Trials at a binder surface on the bacterial methyltransferase RsmI

The target is ribosomal RNA small subunit methyltransferase I, a bacterial enzyme that methylates ribosomal RNA. The binder is a minibinder of 81 residues.

Target sequence: MLYIVATPIGNLGEITYRAVETLKSADAILCEDTRRTAVLLERYGIKKPLVSYQKFSEKEKSGYIADRLESGENLALVSDAGMPMVSDPGKILVDELIKRGLEYTVVSGPCAAINALVLSGQDTSAFCMCGFLPEKKSDRKRFMDRFRELTATLIFYSPPHNVRGDLEFLKAELGDRNASVVREISKLHEEVVRGNLADFPEFTVKGEFVIVVEGAKEKENALNALDVAEHVEKYIADGLGKMDAVKRVAADRSRPKSEIYAEYEKSIKKK
Starting binder sequence: MKYTRKELDLEEFKELAERLKDRPLPYIKYSPEEMLEEALKNKDVVGVSVLLDDDGNLLDVTYYNKDGFPIANGNDEEFFQ

The two are predicted to dock like this:
Amino acid sequence: MLYIVATPIGNLGEITYRAVETLKSADAILCEDTRRTAVLLERYGIKKPLVSYQKFSEKEKSGYIADRLESGENLALVSDAGMPMVSDPGKILVDELIKRGLEYTVVSGPCAAINALVLSGQDTSAFCMCGFLPEKKSDRKRFMDRFRELTATLIFYSPPHNVRGDLEFLKAELGDRNASVVREISKLHEEVVRGNLADFPEFTVKGEFVIVVEGAKEKENALNALDVAEHVEKYIADGLGKMDAVKRVAADRSRPKSEIYAEYEKSIKKK
Amino acid sequence: MKYTRKELDLEEFKELAERLKDRPLPYIKYSPEEMLEEALKNKDVVGVSVLLDDDGNLLDVTYYNKDGFPIANGNDEEFFQ
């Protein structure tokens, strides 16, 4: 069986008891960087074989790893930090396991994107992990086409050498939106800076960053600029019955239906 | 197919490397001799953990230190630099 195991993102004390237990019982541990992972394993007293499983070798090795799982081995997959497969390798392996009917599971643990989302103060009810912005500027606008109109909170990873440029690009593409920059999550110098993309505050450029950006405003906000009668009539013109249109306007404006109905009835009375 | 894992000191690994000389090992980037040579350069390495198939073909190698902790994988290009 394959166990996908989350590891610490900045504070070694954040590893779970189940993660340590799982790693100690595995026949081998798949990792991106064997040296980095070896240091982690020594910290926790884990004496298990390591297998390199990097993004660029993933396709080459997925069949071999699946064969080992079919032979009855239990294997663990870790990334350099945090939850594997969130901007990390593993997808090709999981695809192969599903194809062969082999089981896998996830051992809970740290995820920088989720920590950053909560620390940001942005809406957590719907969010999108967008990953890293492309290095090549010509690819960036096409990349943003996927996210620009999403109403969900947007989460981007950003290395320190790119973070100012990434913010300038996001400002140009997304404009007037609240955003947060979160650096050094779970470390001694963890810092959250909140502001607006249009005029973002100064911040320390050191360490790893997560940028969290407010989602797009819902299109119904434009209709909210109409008076109530015009707003109701817009939905009637689109095919809704009067009461369904009133209900929809009430929902759009987050107001009681009875208030919208009364306002509409008043406005259509002639004098 | 049944895979067997063995813990070998460097003398035992040297003997294994000789037996596997010139054998095609599709899952191994470096020859067992190259892996042994690199292990001898690193003072922290005292042995290897090897995975073998039923035919004795080498499938995987992990280097370990005197306390039994893993240091690197035998296919790890960065370890060979």

The complexes described here are models, and every change in binding is a computed forecast, not a measurement.

The site on the target has three parts. One helix contributes Thr34, Arg35, Ala38, Leu41 and Glu42, and another contributes residues from Glu60 to Ser71, with Tyr64 and Arg68 facing the binder. Between them lie a short strand, Leu50 to Ser52, and the loop from Gly45 to Pro49. The surface is mixed: greasy patches sit beside positive charges (Arg35, Lys47, Lys48, Arg68) and negative ones (Asp27, Asp33, Glu42, Glu73).

The starting design meets this surface mainly through its strands and the loops beside them. Binder Tyr3 and Leu51 lie against target Arg68, and Tyr27 lies against Tyr64. Arg5 rests on Pro49, with its positive charge close to that of Arg68. Thr62 also touches Pro49, and its side chain hydrogen-bonds to the backbone of Leu50, as does that of Asn73. The backbones of Leu59 and Asp67 bond to Tyr64 and Lys47. Phe69 fills a spot lined by Glu42, Gly45, Ile46 and Lys47, next to Pro70 on Leu50. At the far edge, Asp76 bonds to Thr34, and both Asp76 and Glu78 lie near the like charge of Asp33. This design is the first baseline.

The first variant carries the mutation Ala72Ser, on strand 4 of the binder. Its predicted binding is level with the baseline, which stays in place. Alanine only grazes target Thr34, and serine only grazes Thr34 and Arg35. The likely reason is that so small a change at the margin has little to act on.

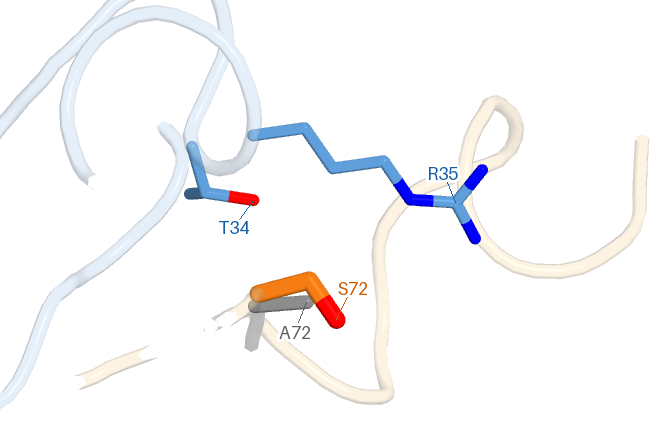
Close-up of Ala72Ser, with the old side chain in gray, the new one in orange and target residues Thr34 and Arg35 in blue. These views use one predicted model apiece and draw its polar contacts as dashes; the text goes by what most predictions agree on, which may be fewer bonds.

The second variant combines Arg5Glu, on strand 1, with Phe79Arg, in a loop near the end of the chain. A large predicted loss follows, and the baseline is kept. Arg5 had rested on Pro49 and Phe79 had brushed Arg35; with both changed, the model no longer places the binder with confidence, so there are no new contacts to read. Glutamate might have been expected to suit nearby Arg68, while a new arginine close to Arg35 sets like charges together. That second effect may contribute, but the pair cannot be separated.

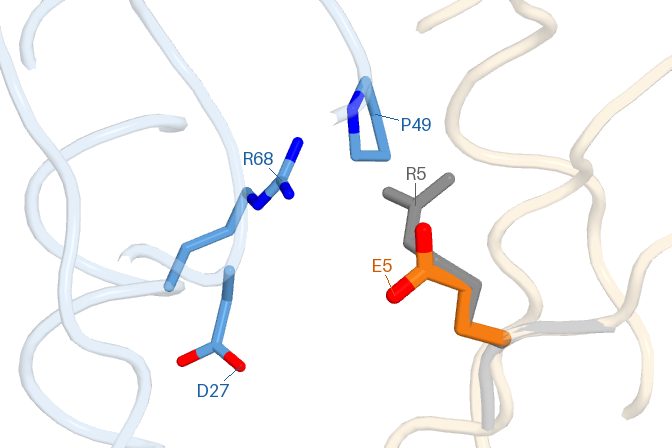
Close-up of Arg5Glu, laid onto the pose of the earlier design, with target residues Asp27, Pro49 and Arg68.

In the next variant, Arg5Phe on strand 1 is paired with Ile71Val on strand 4. Again the predicted loss is large, and the baseline does not change. Arg5 had packed against Pro49, whereas Ile71 had made only light contact with Thr34, Arg35 and Ala38. The variant has no trustworthy pose. Phenylalanine removes a charge and valine trims a side chain, but the contacts do not show which change matters.

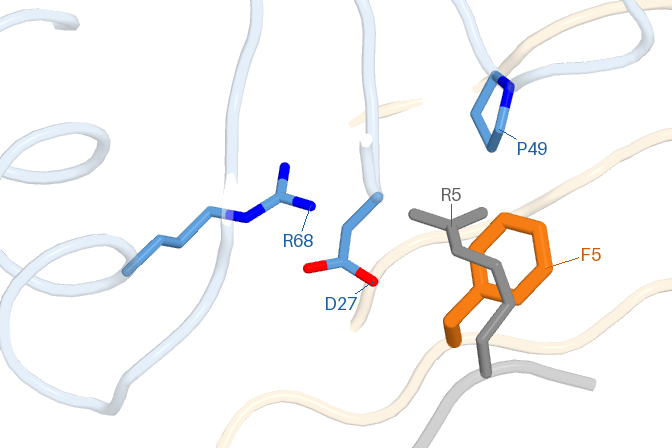
Close-up of Arg5Phe, with target residues Asp27, Pro49 and Arg68.

The fourth variant has one mutation, Asp60Glu, in the middle of strand 3. It brings a large predicted gain and becomes the new baseline, so Glu60 is carried forward. Asp60 had only skimmed Leu50, Val51, Tyr64 and Arg68; Glu60 forms a salt bridge with Arg68. The backbone hydrogen bond from binder Leu59 to Tyr64 disappears at the same time. The longer acid probably reaches the arginine better in this setting, and that pairing appears to outweigh the lost bond.

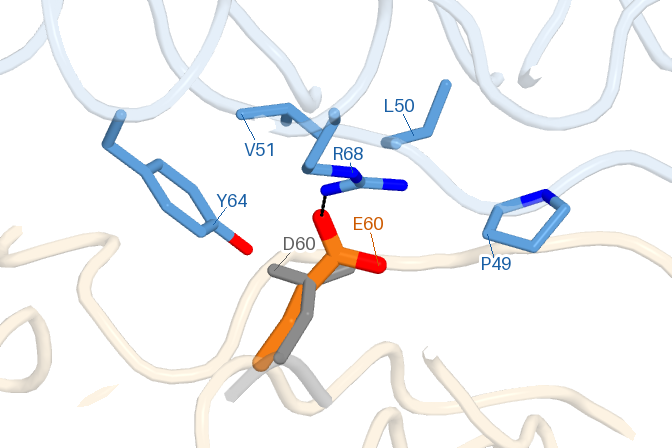
Close-up of Asp60Glu, with target residues Pro49, Leu50, Val51, Tyr64 and Arg68.

Next come Leu59Met and Tyr64Phe together, both on strand 3. The result is a plain predicted gain, and both mutations enter the baseline. Residue 59 packs on target Tyr64 before and after. Binder residue 64 goes from no steady contact as tyrosine to packing on Lys48 and Pro49 as phenylalanine, and Glu78, elsewhere on the binder, gains a salt bridge with Arg35. Losing a polar hydroxyl may help the ring settle against proline, though the credit belongs to the pair until one mutation is tested alone.

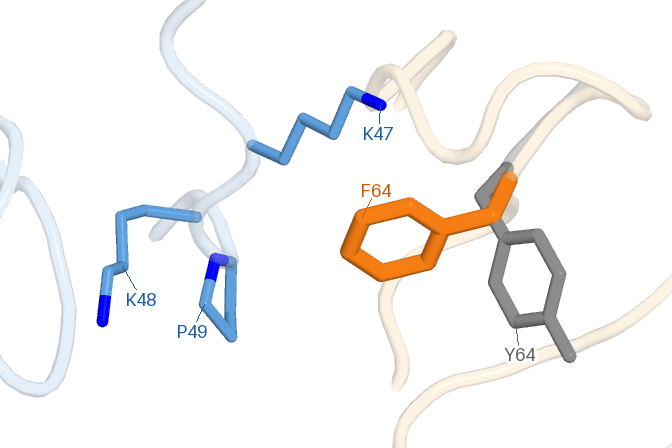
Close-up of Tyr64Phe, with target residues Lys47, Lys48 and Pro49.

Pro70Gly follows, in the loop after Phe69. No real change in binding is predicted, and the baseline stands. Proline packs on Leu50, while glycine, with no side chain, merely skims Ala38, Lys48 and Leu50. The proline's contact therefore seems to add little that the rest of the interface cannot supply.

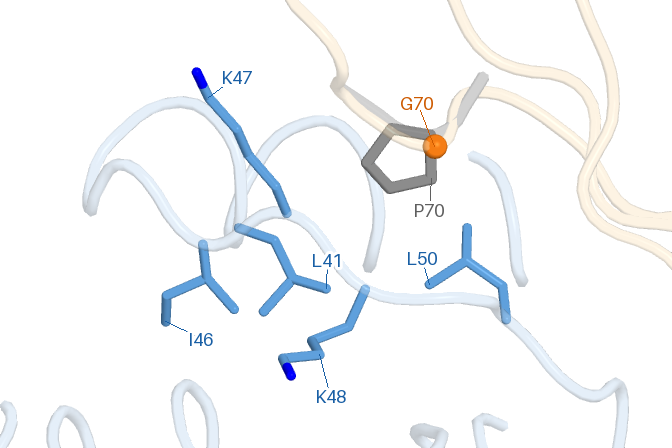
Close-up of Pro70Gly, with target residues Leu41, Ile46, Lys47, Lys48 and Leu50.

The seventh variant returns to strand 3 with Glu60His. The forecast is a large loss, and Glu60 is retained. In the baseline this glutamate packs on Val51 and pairs with Arg68; with histidine, the model finds no dependable placement for the binder. Histidine cannot offer the negative charge that Arg68 attracts, which is a probable cause.

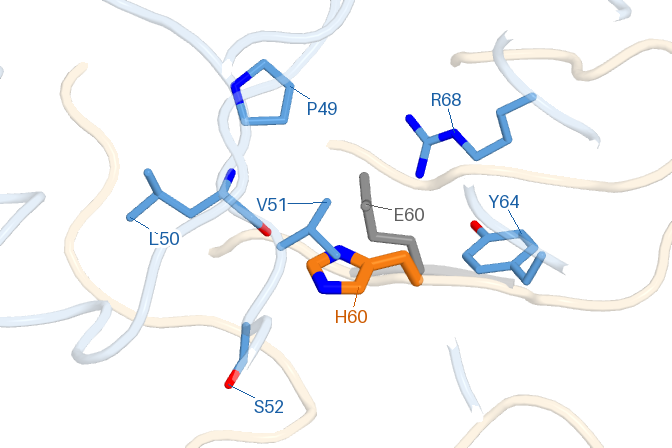
Close-up of Glu60His, laid onto the pose of the earlier design, with target residues Pro49, Leu50, Val51, Ser52, Tyr64 and Arg68.

Tyr27His changes a loop residue of the binder. Predicted binding holds steady, and the baseline keeps its tyrosine. Both side chains pack on target Tyr64. Since both are flat and aromatic, the smaller ring can plausibly stand in for the larger one.

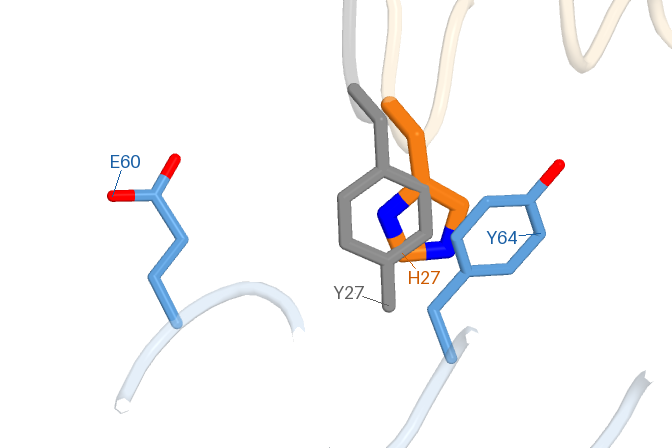
Close-up of Tyr27His, with target residues Glu60 and Tyr64.

Another pair follows: Met59Leu, on strand 3, and Glu78Asp, in a loop near the end of the chain. The two together are predicted to bind about as well as the baseline, which is left as it was. Leucine packs on Tyr64 just as methionine does. Aspartate still packs on Arg35 but gives up the salt bridge. Leucine and methionine are both greasy and of similar size, so an even exchange is reasonable there, although a small effect at one position could hide an opposite one at the other.

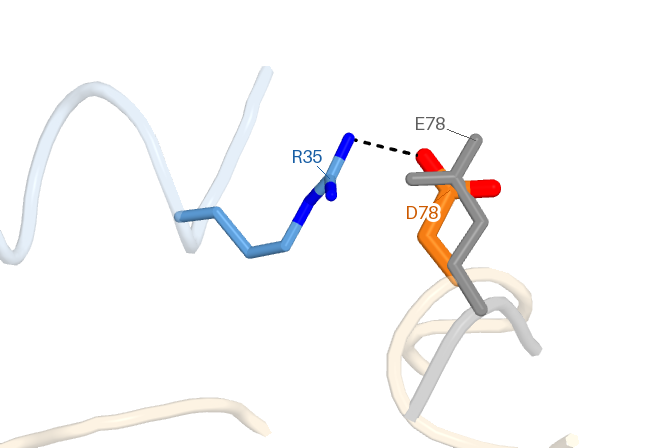
Close-up of Glu78Asp, with target residue Arg35.

The tenth variant has Phe69Arg, in the loop between strands 3 and 4. A large predicted loss results, and Phe69 stays. The phenylalanine packs against Glu42, Gly45, Ile46 and Lys47. Once arginine replaces it, the complex has no reliable pose. A charged side chain is a poor replacement for a greasy ring, and here it also arrives close to the positive Lys47.

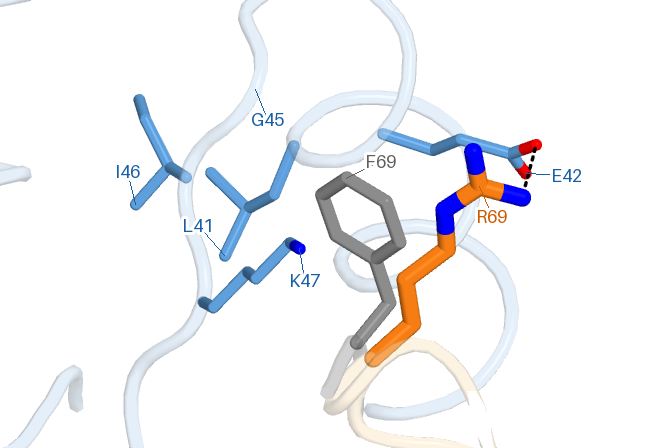
Close-up of Phe69Arg, with target residues Leu41, Glu42, Gly45, Ile46 and Lys47.

Residue 60 is changed again, this time by Glu60Tyr. The predicted loss is large once more, and the baseline holds. Glutamate's packing on Val51 and its salt bridge with Arg68 have no visible replacement, because the model does not settle on a pose. Tyrosine, like histidine, lacks the acid that pairs with Arg68, and this is the simplest reading of both results.

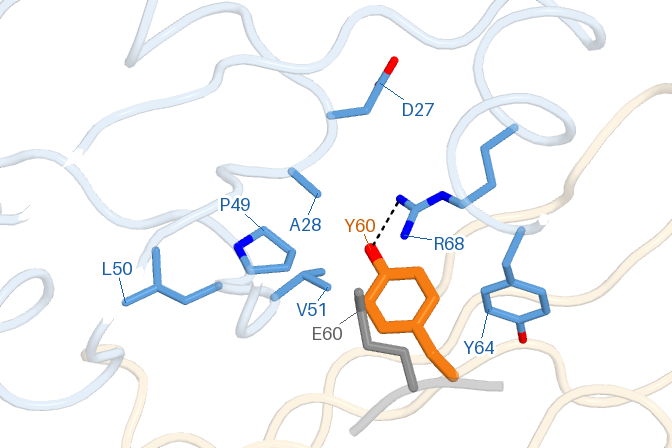
Close-up of Glu60Tyr, with target residues Asp27, Ala28, Pro49, Leu50, Val51, Tyr64 and Arg68.

Asp67Glu lies in the loop just before Phe69. It leaves predicted binding essentially where it was, and the baseline is unaltered. In both versions the contact is a hydrogen bond from the binder's own backbone to Lys47. A backbone bond does not depend directly on the side chain, and the acid's charge is also kept, so a neutral result makes sense.

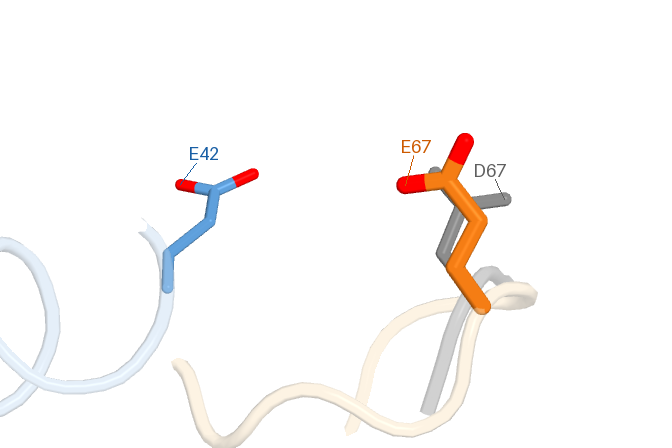
Close-up of Asp67Glu, with target residue Glu42.

The next variant carries Asn73Thr, on strand 4. It gives a plain predicted gain, and Thr73 joins the baseline. Asn73 had used its side chain to hydrogen-bond to the backbone of Leu50; Thr73 packs on Leu50 instead. Threonine's methyl group probably suits the greasy leucine better than asparagine's fully polar end, enough to offset the lost bond.

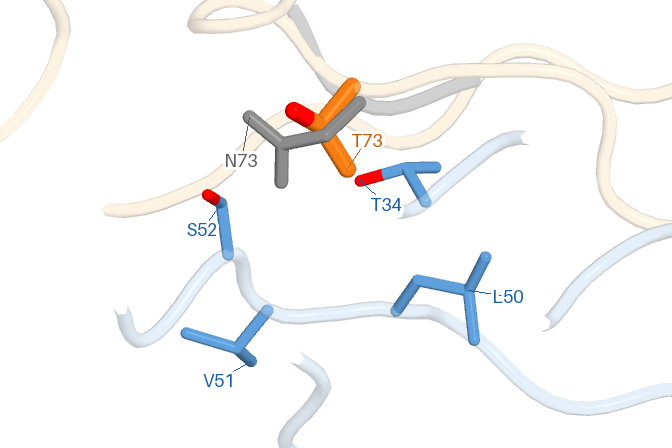
Close-up of Asn73Thr, with target residues Thr34, Leu50, Val51 and Ser52.

Arg5Lys and Ile71Phe, on strands 1 and 4, are then tried together. A plain predicted loss follows, and neither is kept. Lys5 trades the contact with Pro49 for a salt bridge with Asp27 and a side-chain bond to that residue's backbone. Phe71 touches Thr34 and Ala38 as lightly as isoleucine did. Elsewhere, binder Tyr27 gains packing on target Glu60 and Lys61, and binder Ser49 on target Pro49, but Tyr3 leaves Ser71 and binder Glu60 loses its salt bridge with Arg68. That lost salt bridge may explain much of the drop, though which mutation causes it is unclear.

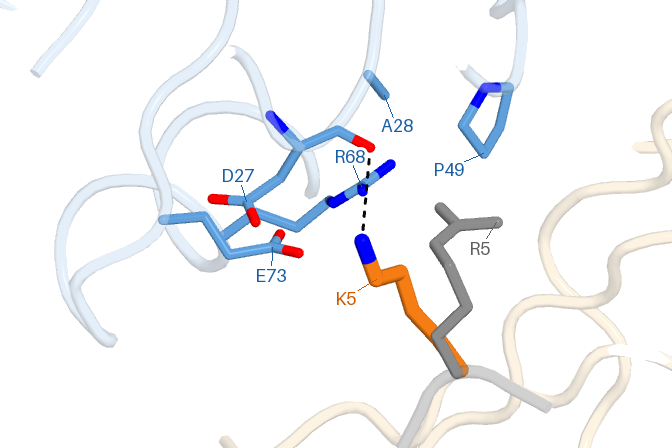
Close-up of Arg5Lys, with target residues Asp27, Ala28, Pro49, Arg68 and Glu73.

Leu51Gly alters strand 2. The predicted loss is large, and Leu51 remains. The leucine packs on Arg68, and glycine has no steady contact with the target. Met1 newly packs on Tyr64, Tyr3 hydrogen-bonds to Arg68 but leaves Ser71, and Tyr27 reaches Lys61. These gains evidently do not make up for the missing side chain.

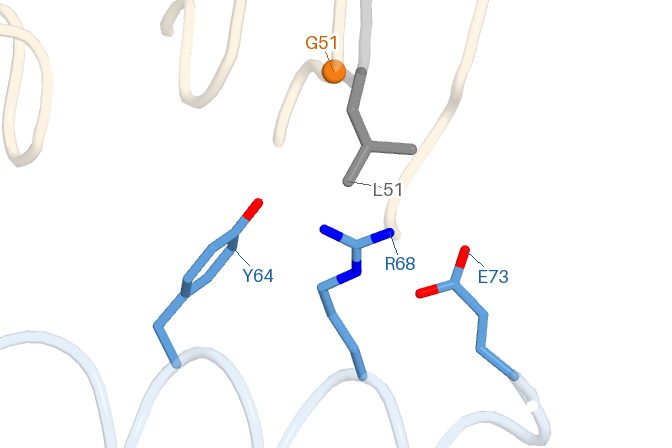
Close-up of Leu51Gly, with target residues Tyr64, Arg68 and Glu73.

The same position is tested with Leu51Arg. This too is a large predicted loss, so the baseline carries on with leucine. Arg51 still packs on Arg68 and adds a salt bridge with Glu73, while binder Glu60 gains packing and a hydrogen bond at Tyr64, and Thr73 bonds to Ser52. Against this, Tyr3 loses its packing on both Arg68 and Ser71. More contacts do not mean a better forecast here; two positive charges side by side are a likely part of the cost.

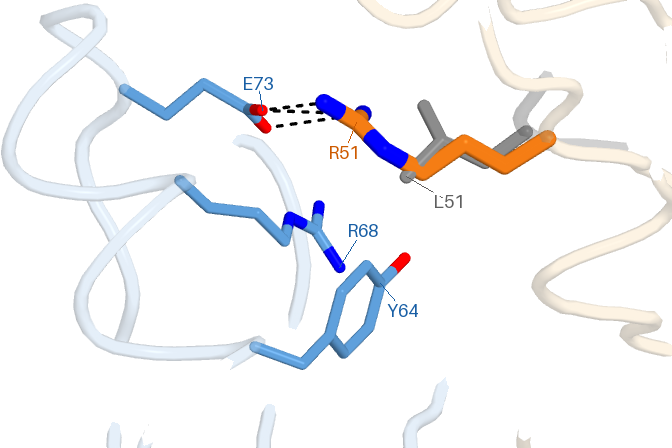
Close-up of Leu51Arg, with target residues Tyr64, Arg68 and Glu73.

The last variant, Glu60Asp, puts the original residue back on strand 3 amid the later mutations. Predicted binding is about the same, and Glu60 stays in the baseline. Aspartate now keeps both the packing on Val51 and the salt bridge with Arg68, and only Tyr3's packing on Tyr64 is lost. The shorter acid failed to make that salt bridge in the starting design, so the advantage of glutamate seems to depend on its surroundings.

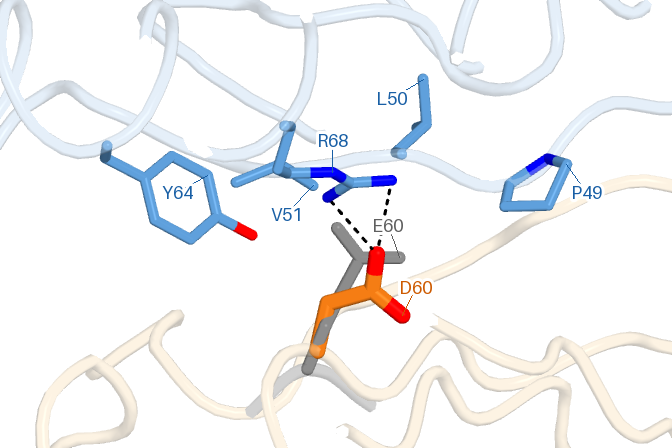
Close-up of Glu60Asp, with target residues Pro49, Leu50, Val51, Tyr64 and Arg68.

The best design overall is therefore the start plus Leu59Met, Asp60Glu, Tyr64Phe and Asn73Thr, with a large predicted gain over the starting design.

Final binder sequence: MKYTRKELDLEEFKELAERLKDRPLPYIKYSPEEMLEEALKNKDVVGVSVLLDDDGNLMEVTYFNKDGFPIATGNDEEFFQ

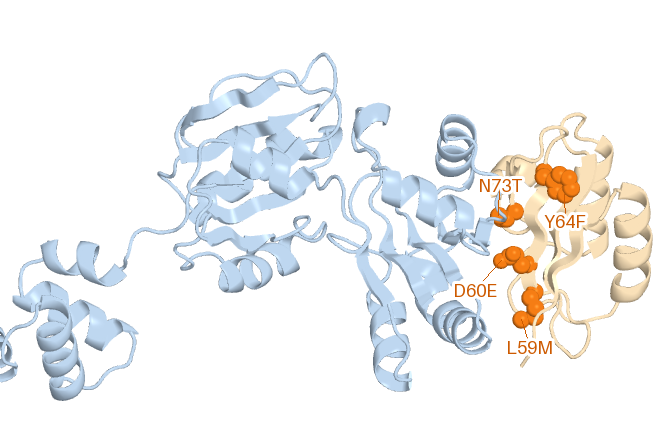
The whole final complex, with the target in pale blue, the binder in pale orange and the side chains that differ from the start as orange spheres.

Taken together, the predictions favor a binder that answers Arg68 with both charge and grease. Position 60 calls for an acid: glutamate and, in the later background, aspartate both pair with Arg68, whereas histidine and tyrosine are predicted to cost a great deal. Position 51 calls for a greasy side chain against the same arginine, since neither glycine nor arginine serves. Position 69 favors a large greasy ring in the loop pocket near Ile46 and Lys47, and arginine is to be avoided there.

Around Leu50 and Pro49, modest side chains with some greasy surface do well. Threonine is favored over asparagine at position 73. Phenylalanine at 64 looks useful, but it was tested only alongside Leu59Met. Position 59 seems to accept either methionine or leucine against Tyr64, again judged only from paired changes. Arginine at position 5 is best left alone, with the caution that each of its replacements came with a second mutation.

Other positions are more forgiving. An aromatic ring suffices at 27, either acid works at 67, where the backbone makes the contact, and 70 and 72 tolerate small changes. The broader lesson is to protect the acid at 60 and the greasy contacts at 51 and 69 first, and not to judge a mutation by the number of new contacts it makes.